# Fitting an antibody Fv to an acidic site on a TsaA-like protein

This site on a TsaA-like domain-containing protein posed a problem of charge and shape. Aspartates and glutamates lay scattered over its strands and loops, mixed with arginines and small nonpolar patches, and a binder had to accommodate them all at once.

Target sequence: MSITMTPIGTVHGGRDAPEDDDWGRSRARIDLDPARFDAEALAGLDAFSHVEVIYVFDRVGDDQIVSGARHPRGNTAWPKVGIFAQRGKNRPNRIGVTVCDIVSVEGLSLEVQGLDAIDGTPVLYLKPVMAGFAPRGAHREPDWAREIMKNYW

Starting Fv: VH: QVQLLESGGKLVKPGGSLRLSCAASGFTFSKHSMIWIRQAPGKGLEWISYIYRFPGLAIYADSLMGRFTISRDNAKNSLYLQMNSLRTEDTAVYYCARAGKVRTKAGFTAYYFDHWGQGTLVTVSS VL: DIVMTQSPLSLPVTPGEPASISCRSSQSLLSSSGTRYLEWYLQKPGQSPQLLIYLGSNRASGVPDRFSGSGSGTDFTLKISRVEAEDAGVYYCMQHLRFPYTFGGGTKVEIK

Co-folded model of the target and the binder:
């Protein structure tokens, strides 16, 4: 069984090429497809401070997809971990998920900060960030996960 | 008071190019989306393009077939329409307009065209 | 594209009499939030268009109260309760719920 998704919009701005770090100041605009959505599709989103952007790493080729375990970023100082136990871009289905600051909403256009996607990236969906969907209880992660994120934002 | 003044309309030959300008004053230009509309002689109104207040997103009528480019310079309070590969059917008065904002009863912001310029005539004829 | 159909195309009116202009859309212009994405414009002879009614029924600044907009969904009406000589011109409806933005074909109001 295959599932087909049509992007709701596209990333404009930010970086032109994939890079590993320093995404915290990256400003980008997500433009919804004006042929698909009415004027109110983004209405009310500016009442939230943050949005979860779901997108596709469309420039990752099929031969780059990892189905097993790899060192995160190929760094042998970090343990080999399964592809679903890390956030490596060489993931099956190429789905990216990033929480961003909402800078502004106007019509069918949304400006965000902290999106780790490059110019031209297809966007699949947007979700407002609600505290009720945060982890319930204490949060923990291995040391390598904190280290890999040290310069990411 | 809000003022929009179009300029640059003139006679051009088919296949030629022309750049229209719209000078804005009396409001904070950088906070408003802007629109181009045209009206062929003796005909009705036709929406051409829309540009959001931040750079980058422009939406065009399909009838332009990629021949026109809308742009803005917020530092100069100016809106532009670059027209290429002009055809006789592009003969029209070209208007710029401003998108105003209003808060609806439901608490959302809605947009509408609240001010128009006086227009500039483009004639495309051999 | 949302098709906008106006009627009548021409409307001769005696000064002091009411006038009514119809605008029909091929799709509903009423959003789920209850907002009507329909404007009315007047283009007087030799002038650029000017806004009369925004979002279905709201009069623009400076527009006399003899003008009123009504309707919802796909059927909208502009009424002039007592036509004056200065009301002559072409009236256009426009939708902006969905791109491309589209205008009605116009209704020419003439003073007899």
């Amino acid at each position: 069984m295959s599932i087909t998704m049509t992007p709701i919009g596209t990333v404009h701005g930010g970086r032109d090429a994939p890079e590993d770090d320093d995404w915290g100041r990256s400003r980008a605009r997500i433009d919804l497809d004006p042929a698909r959505f009415d004027a109110e599709a983004l209405a009310g989103l500016d009442a939230f401070s943050h949005v979860e952007v779901i997108y596709v790493f469309d420039r990752v080729g099929d031969d780059q997809i990892v189905s097993g375990a790899r060192h995160p970023r190929g760094n042998t100082a970090w343990p080999k971990v399964g592809i679903f136990a890390q956030r490596g871009k060489n993931r099956p289905n190429r789905i990216g998920v990033t929480v961003c600051d909402i800078v502004s909403v106007e019509g069918l256009s949304l400006e965000v900060q902290g999106l780790d996607a490059i110019d031209g990236t297809p966007v699949l969906y947007l979700k407002p960030v609600m505290a009720g969907f945060a982890p319930r209880g204490a949060h923990r992660e291995p040391d390598w996960a904190r280290e890999i994120m040290k310069n990411y934002w | 008071q809000v003022q929009l003044l179009e300029s640059g309309g003139k006679l051009v030959k088919p296949g030629g190019s022309l750049r229209l300008s719209c000078a804005a004053s009396g409001f904070t230009f950088s906070k408003h989306s802007m629109i181009w509309i045209r009206q062929a002689p003796g005909k009705g109104l036709e929406w051409i393009s829309y540009i959001y207040r931040f750079p980058g997103l422009a939406i065009y009528a399909d009838s332009l077939m990629g021949r026109f480019t809308i742009s803005r310079d917020n530092a100069k309070n100016s809106l532009y329409l670059q027209m290429n590969s002009l055809r006789t059917e592009d003969t029209a008065v070209y208007y710029c307009a401003r998108a105003g904002k209003v808060r609806t009863k439901a608490g959302f912001t809605a947009y509408y065209f609240d001010h128009w310029g006086q227009g500039t005539l483009v004639t495309v004829s051999s | 594209d949302i098709v906008m159909t106006q009627s009548p195309l021409s409307l001769p009116v005696t000064p002091g009499e009411p006038a009514s202009i119809s605008c029909r859309s091929s799709q509903s212009l009423l959003s789920s939030s209850g907002t009507r994405y329909l404007e009315w414009y007047l283009q007087k002879p030799g002038q650029s268009p000017q806004l009369l009614i925004y979002l279905g029924s709201n009069r623009a600044s400076g527009v006399p109260d003899r003008f009123s907009g009504s309707g919802s969904g796909t059927d909208f009406t502009l009424k002039i309760s007592r036509v004056e000589a200065e009301d002559a011109g072409v009236y256009y409806c426009m939708q902006h719920l969905r791109f491309p933005y589209t205008f009605g074909g116009g209704t020419k109001v003439e003073i007899k």

Structures and binding outcomes alike were computed, not measured. Numbering runs sequentially along each chain. HC and LC mark the antibody's heavy and light chains, and unprefixed residues belong to the target.

Initially, HC CDR-H2 faced R29, D31 and E106, while the light chain covered the loop from P34 to E40. Each step mutated the parent, meaning the best design so far.

## Step 1: LC S31R

For LC S31R, predicted binding stayed about the same. In CDR-L1, the serine had hydrogen-bonded to E40. Arginine still leaned against E40 but traded that bond for a salt bridge with D38, apparently an even exchange. The parent was kept.

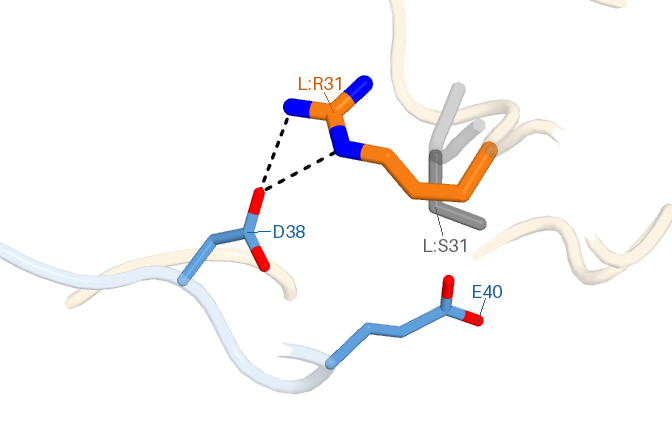
LC S31R beside D38 and E40, with the old side chain gray, the new one orange and target residues blue. Each close-up shows one of several predicted models, with close polar atoms joined by dashes; the text goes by what most predictions agree on, which may be fewer bonds.

## Step 2: HC R53E

Grafting HC R53E onto the parent loosened its predicted grip. This CDR-H2 arginine had formed a salt bridge with E106. The variant could not be placed reliably, but a carboxylate facing another carboxylate was a plausible cause. The mutation was dropped.

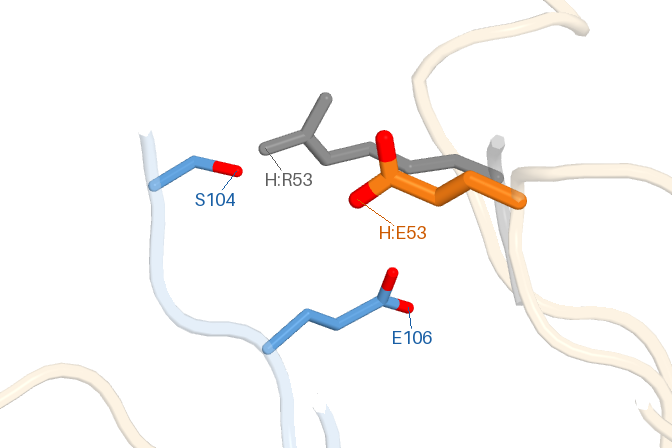
HC R53E with S104 and E106.

## Step 3: LC F99T

LC F99T reduced predicted binding and was discarded. The CDR-L3 phenylalanine had rested on P34, and aromatic faces pair well with proline rings. Threonine probably offered too little surface, although its model was too uncertain to show this.

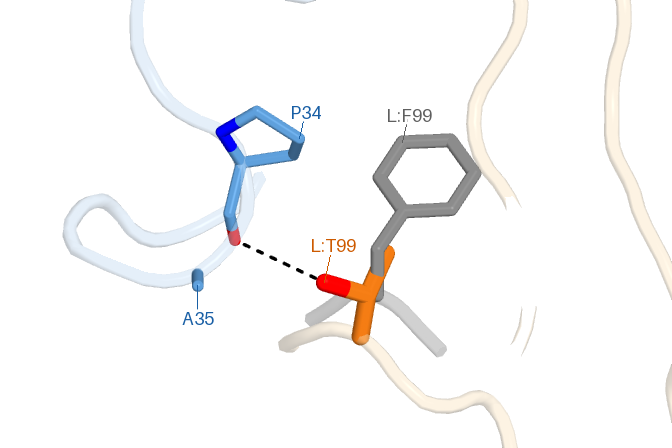
LC F99T with P34 and A35.

## Step 4: LC S32N+Y37M

With LC S32N+Y37M, the modelled association was weaker than the parent's. LC S32 had only grazed E40, whereas LC Y37 had packed against A39 and E40 and hydrogen-bonded to the latter. Methionine lacks that hydroxyl, but with two mutations and no trustworthy pose, neither could be blamed alone. Both were dropped.

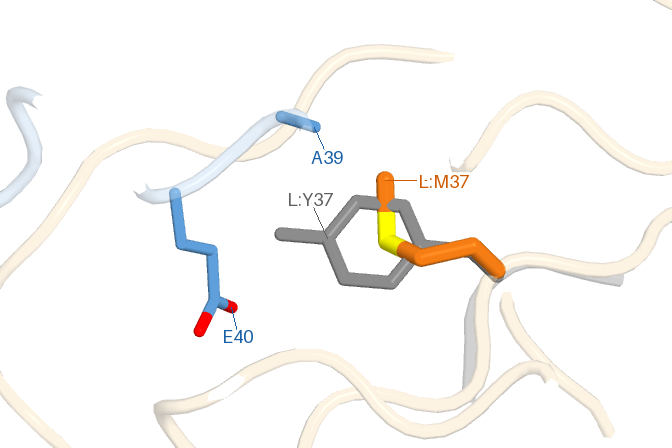
LC Y37M near A39 and E40, with the variant overlaid on the parent's pose.

## Step 5: LC S33N

With LC S33N, binding was expected to decrease, so serine stayed. Its hydroxyl had supplied another CDR-L1 hydrogen bond to E40. Asparagine can also donate, but perhaps its longer reach fitted poorly; no dependable geometry emerged.

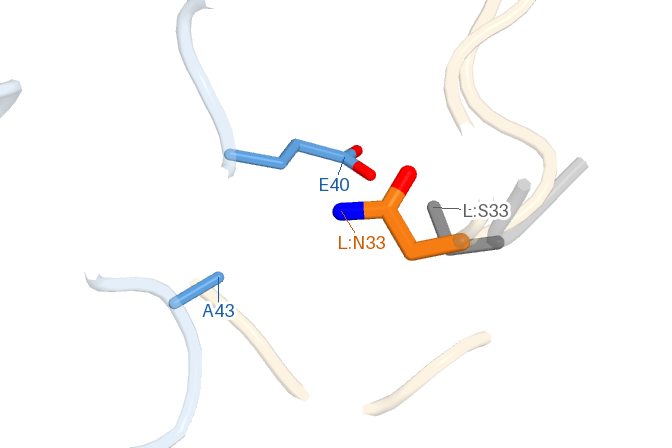
LC S33N near E40 and A43, with the variant overlaid on the parent's pose.

## Step 6: HC P55L

HC P55L was predicted to leave the Fv better able to bind. The CDR-H2 proline had scarcely reached R29, whereas leucine hydrogen-bonded to it through the main chain. HC R53 gained a backbone bond to E106, although HC F54 lost its packing on R29 and HC Y111 its packing on E106. Removing proline frees an amide and relaxes the backbone, which probably let the loop resettle. This became the parent.

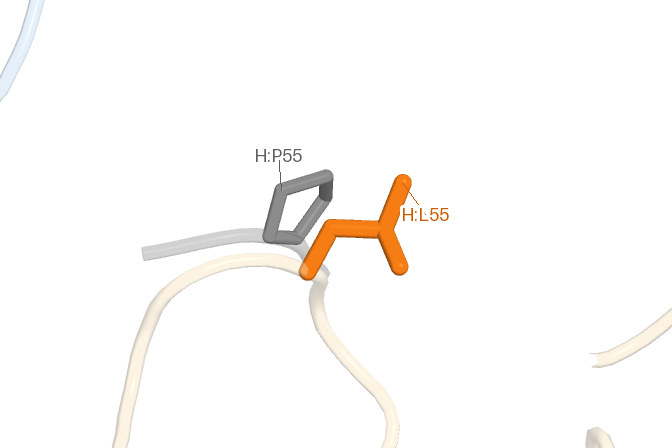
HC P55L, with no target residue close enough to be drawn.

## Step 7: HC F54K+L57F

For HC F54K+L57F, predicted binding improved greatly. HC F54 had been lying against S104; lysine instead made a backbone hydrogen bond to E106. HC L57 had touched only D31, while phenylalanine also covered P34, L108 and S109. HC L55 gained packing and a backbone bond with E106, as HC S33 lost its bond there and HC R53 its packing. Broader coverage and positive charge near an acidic patch may both have helped. The pair was carried forward.

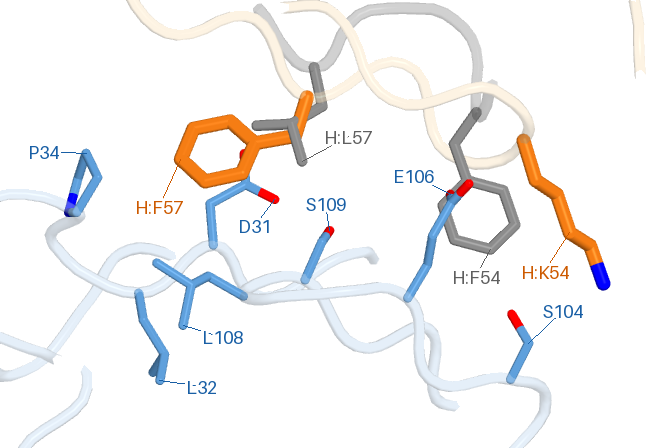
HC F54K+L57F with target residues including D31, P34, S104, E106 and L108.

## Step 8: HC F108W+LC R98S

Adding HC F108W+LC R98S sharply loosened the modelled grip. In CDR-H3, tryptophan kept the phenylalanine's contact with A43 and added E40. In CDR-L3, serine merely touched D38, giving up the arginine's salt bridge there, its bond to the R36 backbone and its packing on A35. The pose shifted, costing CDR-H2 contacts too. Added bulk, lost charge or both could have been responsible, and neither mutation was kept.

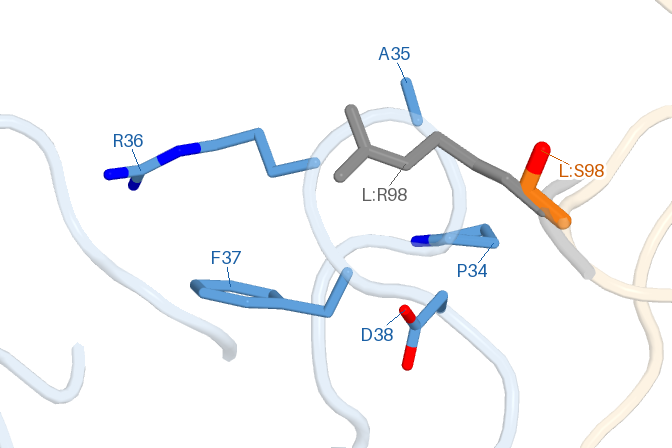
LC R98S beside the loop from P34 to D38.

## Step 9: HC L55P+F57K

HC L55P+F57K lowered predicted binding and was set aside. HC L55 had by then nestled among R29, E106, S109, L110 and E111, with backbone bonds to the first two; proline held no lasting contact. Lysine formed a salt bridge with D31 but surrendered the ring's packing on P34, L108 and S109. Step 6 suggested that proline contributed to the loss.

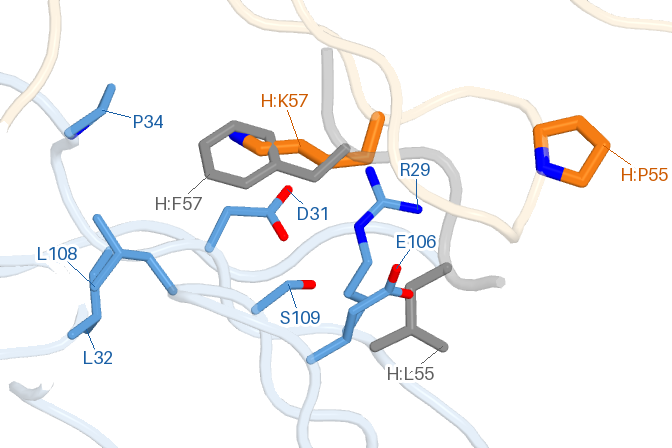
HC L55P+F57K with target residues including R29, D31, P34 and E106.

## Step 10: HC L55E+LC R98Q

With HC L55E+LC R98Q, the computed association was far weaker. Glutamate only brushed R29, forfeiting the leucine's contacts, perhaps repelled by E106 and E111. Glutamine touched D38 but could not replace the arginine's salt bridge. HC K54 gained a salt bridge with E111 while losing its backbone bond to E106. Either mutation might have done the damage, and the parent stood.

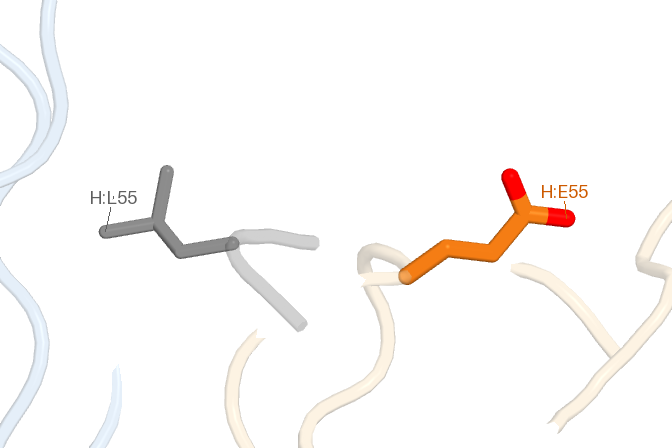
HC L55E, with the parent overlaid on the new pose and no target residue close enough to be drawn.

## Step 11: HC K54F+F57W

After HC K54F+F57W, binding was expected to fall steeply, and no credible pose emerged. The pair removed the lysine whose backbone had bonded to E106 and enlarged the ring lying across D31, P34, L108 and S109. Phenylalanine had been accommodated at HC 54 earlier, so crowding by tryptophan was a suspect, though an untested one. Both were rejected.

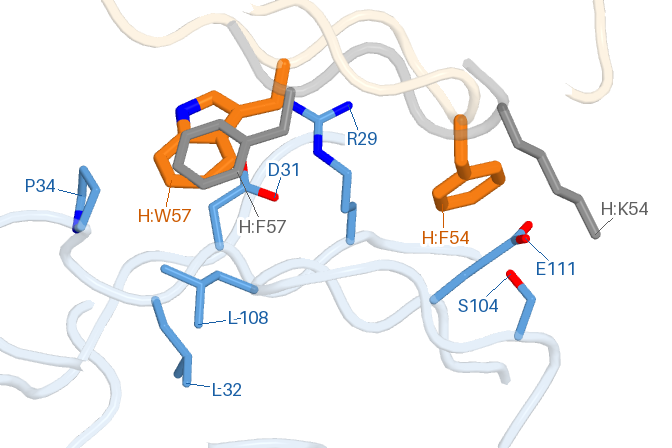
HC K54F+F57W with target residues including R29, D31, P34, S104 and L108.

## Step 12: LC F99I

LC F99I was predicted to leave the Fv much less able to bind and was dropped. Phenylalanine had spanned P34 and L108 in this parent, whereas isoleucine reached only P34. HC K54 and HC L55 also lost their backbone bonds to E106. Together with threonine's result, this suggested that the ring's shape and reach mattered beyond simple hydrophobicity.

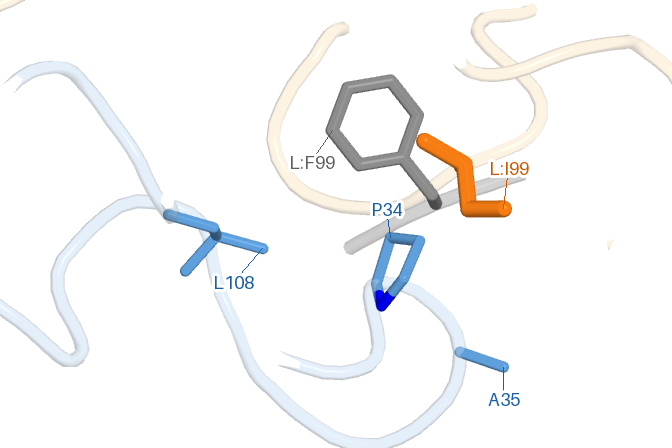
LC F99I with P34, A35 and L108.

## Step 13: HC Y52F+F57R

For HC Y52F+F57R, predicted binding improved. HC F52 kept the tyrosine's packing on E106 and G107 but lost its hydrogen bond to the L108 backbone. Arginine replaced the HC F57 ring's packing with a polar network: a salt bridge with D31 and hydrogen bonds to S109 and the L32 and L108 backbones. It also lay against R29 and D31.

Arginine may thus have taken over the tyrosine's role at L108, though the mutations were not separated. The pair became the parent despite losing the HC R53 salt bridge with E106 and the LC F99 contact with L108.

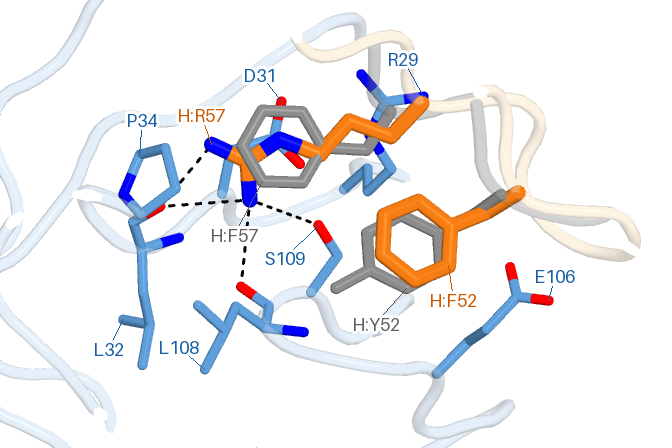
HC Y52F+F57R with target residues including D31, L32, E106, L108 and S109.

## Step 14: HC R57K

Introducing HC R57K loosened the predicted grip, so arginine stayed. Lysine preserved the D31 salt bridge but lost the bonds to L32, L108 and S109, and its charge sat close to R29. The likely difference was arginine's flat guanidinium, which can donate hydrogen bonds in several directions.

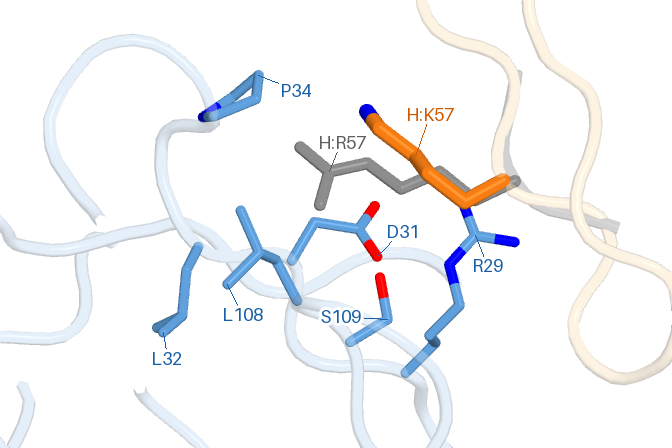
HC R57K with target residues including R29, D31, L32, L108 and S109.

## What this target wants from a binder

The best design came from step 13 and was predicted to bind far better than the start, with a confidently modelled interface. It carried HC Y52F+F54K+P55L+L57R and an unchanged light chain.

Final Fv: VH: QVQLLESGGKLVKPGGSLRLSCAASGFTFSKHSMIWIRQAPGKGLEWISYIFRKLGRAIYADSLMGRFTISRDNAKNSLYLQMNSLRTEDTAVYYCARAGKVRTKAGFTAYYFDHWGQGTLVTVSS VL: DIVMTQSPLSLPVTPGEPASISCRSSQSLLSSSGTRYLEWYLQKPGQSPQLLIYLGSNRASGVPDRFSGSGSGTDFTLKISRVEAEDAGVYYCMQHLRFPYTFGGGTKVEIK

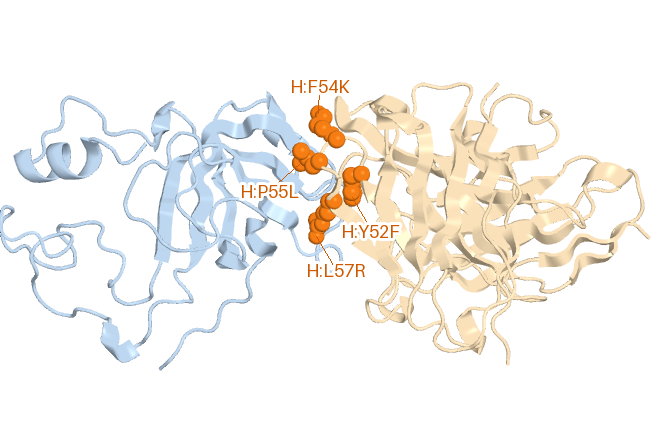
The final complex, with the target pale blue, the binder pale orange and side chains that differ from the start as orange spheres.

The predictions favored a CDR-H2 that bonded to E106 through the backbone at HC 53 to 55, with leucine at HC 55 packed against the strands. At HC 57 they preferred arginine, engaging D31 and its neighbours, over lysine. HC F52 and HC K54 belonged to favorable pairs but were never tested alone.

On the light chain, they favored an aromatic ring at LC 99 against P34 and a small hydroxyl donor at LC 33 for E40, while LC 31 tolerated serine or arginine. LC Y37 at E40, LC R98 at D38 and HC F108 at A43 looked worth preserving, though the evidence came only from paired mutations.

The models argued against glutamate at HC 53, proline at HC 55 and branched replacements for LC F99. Less directly, they also disfavored glutamate at HC 55 and tryptophan at HC 57 or HC 108.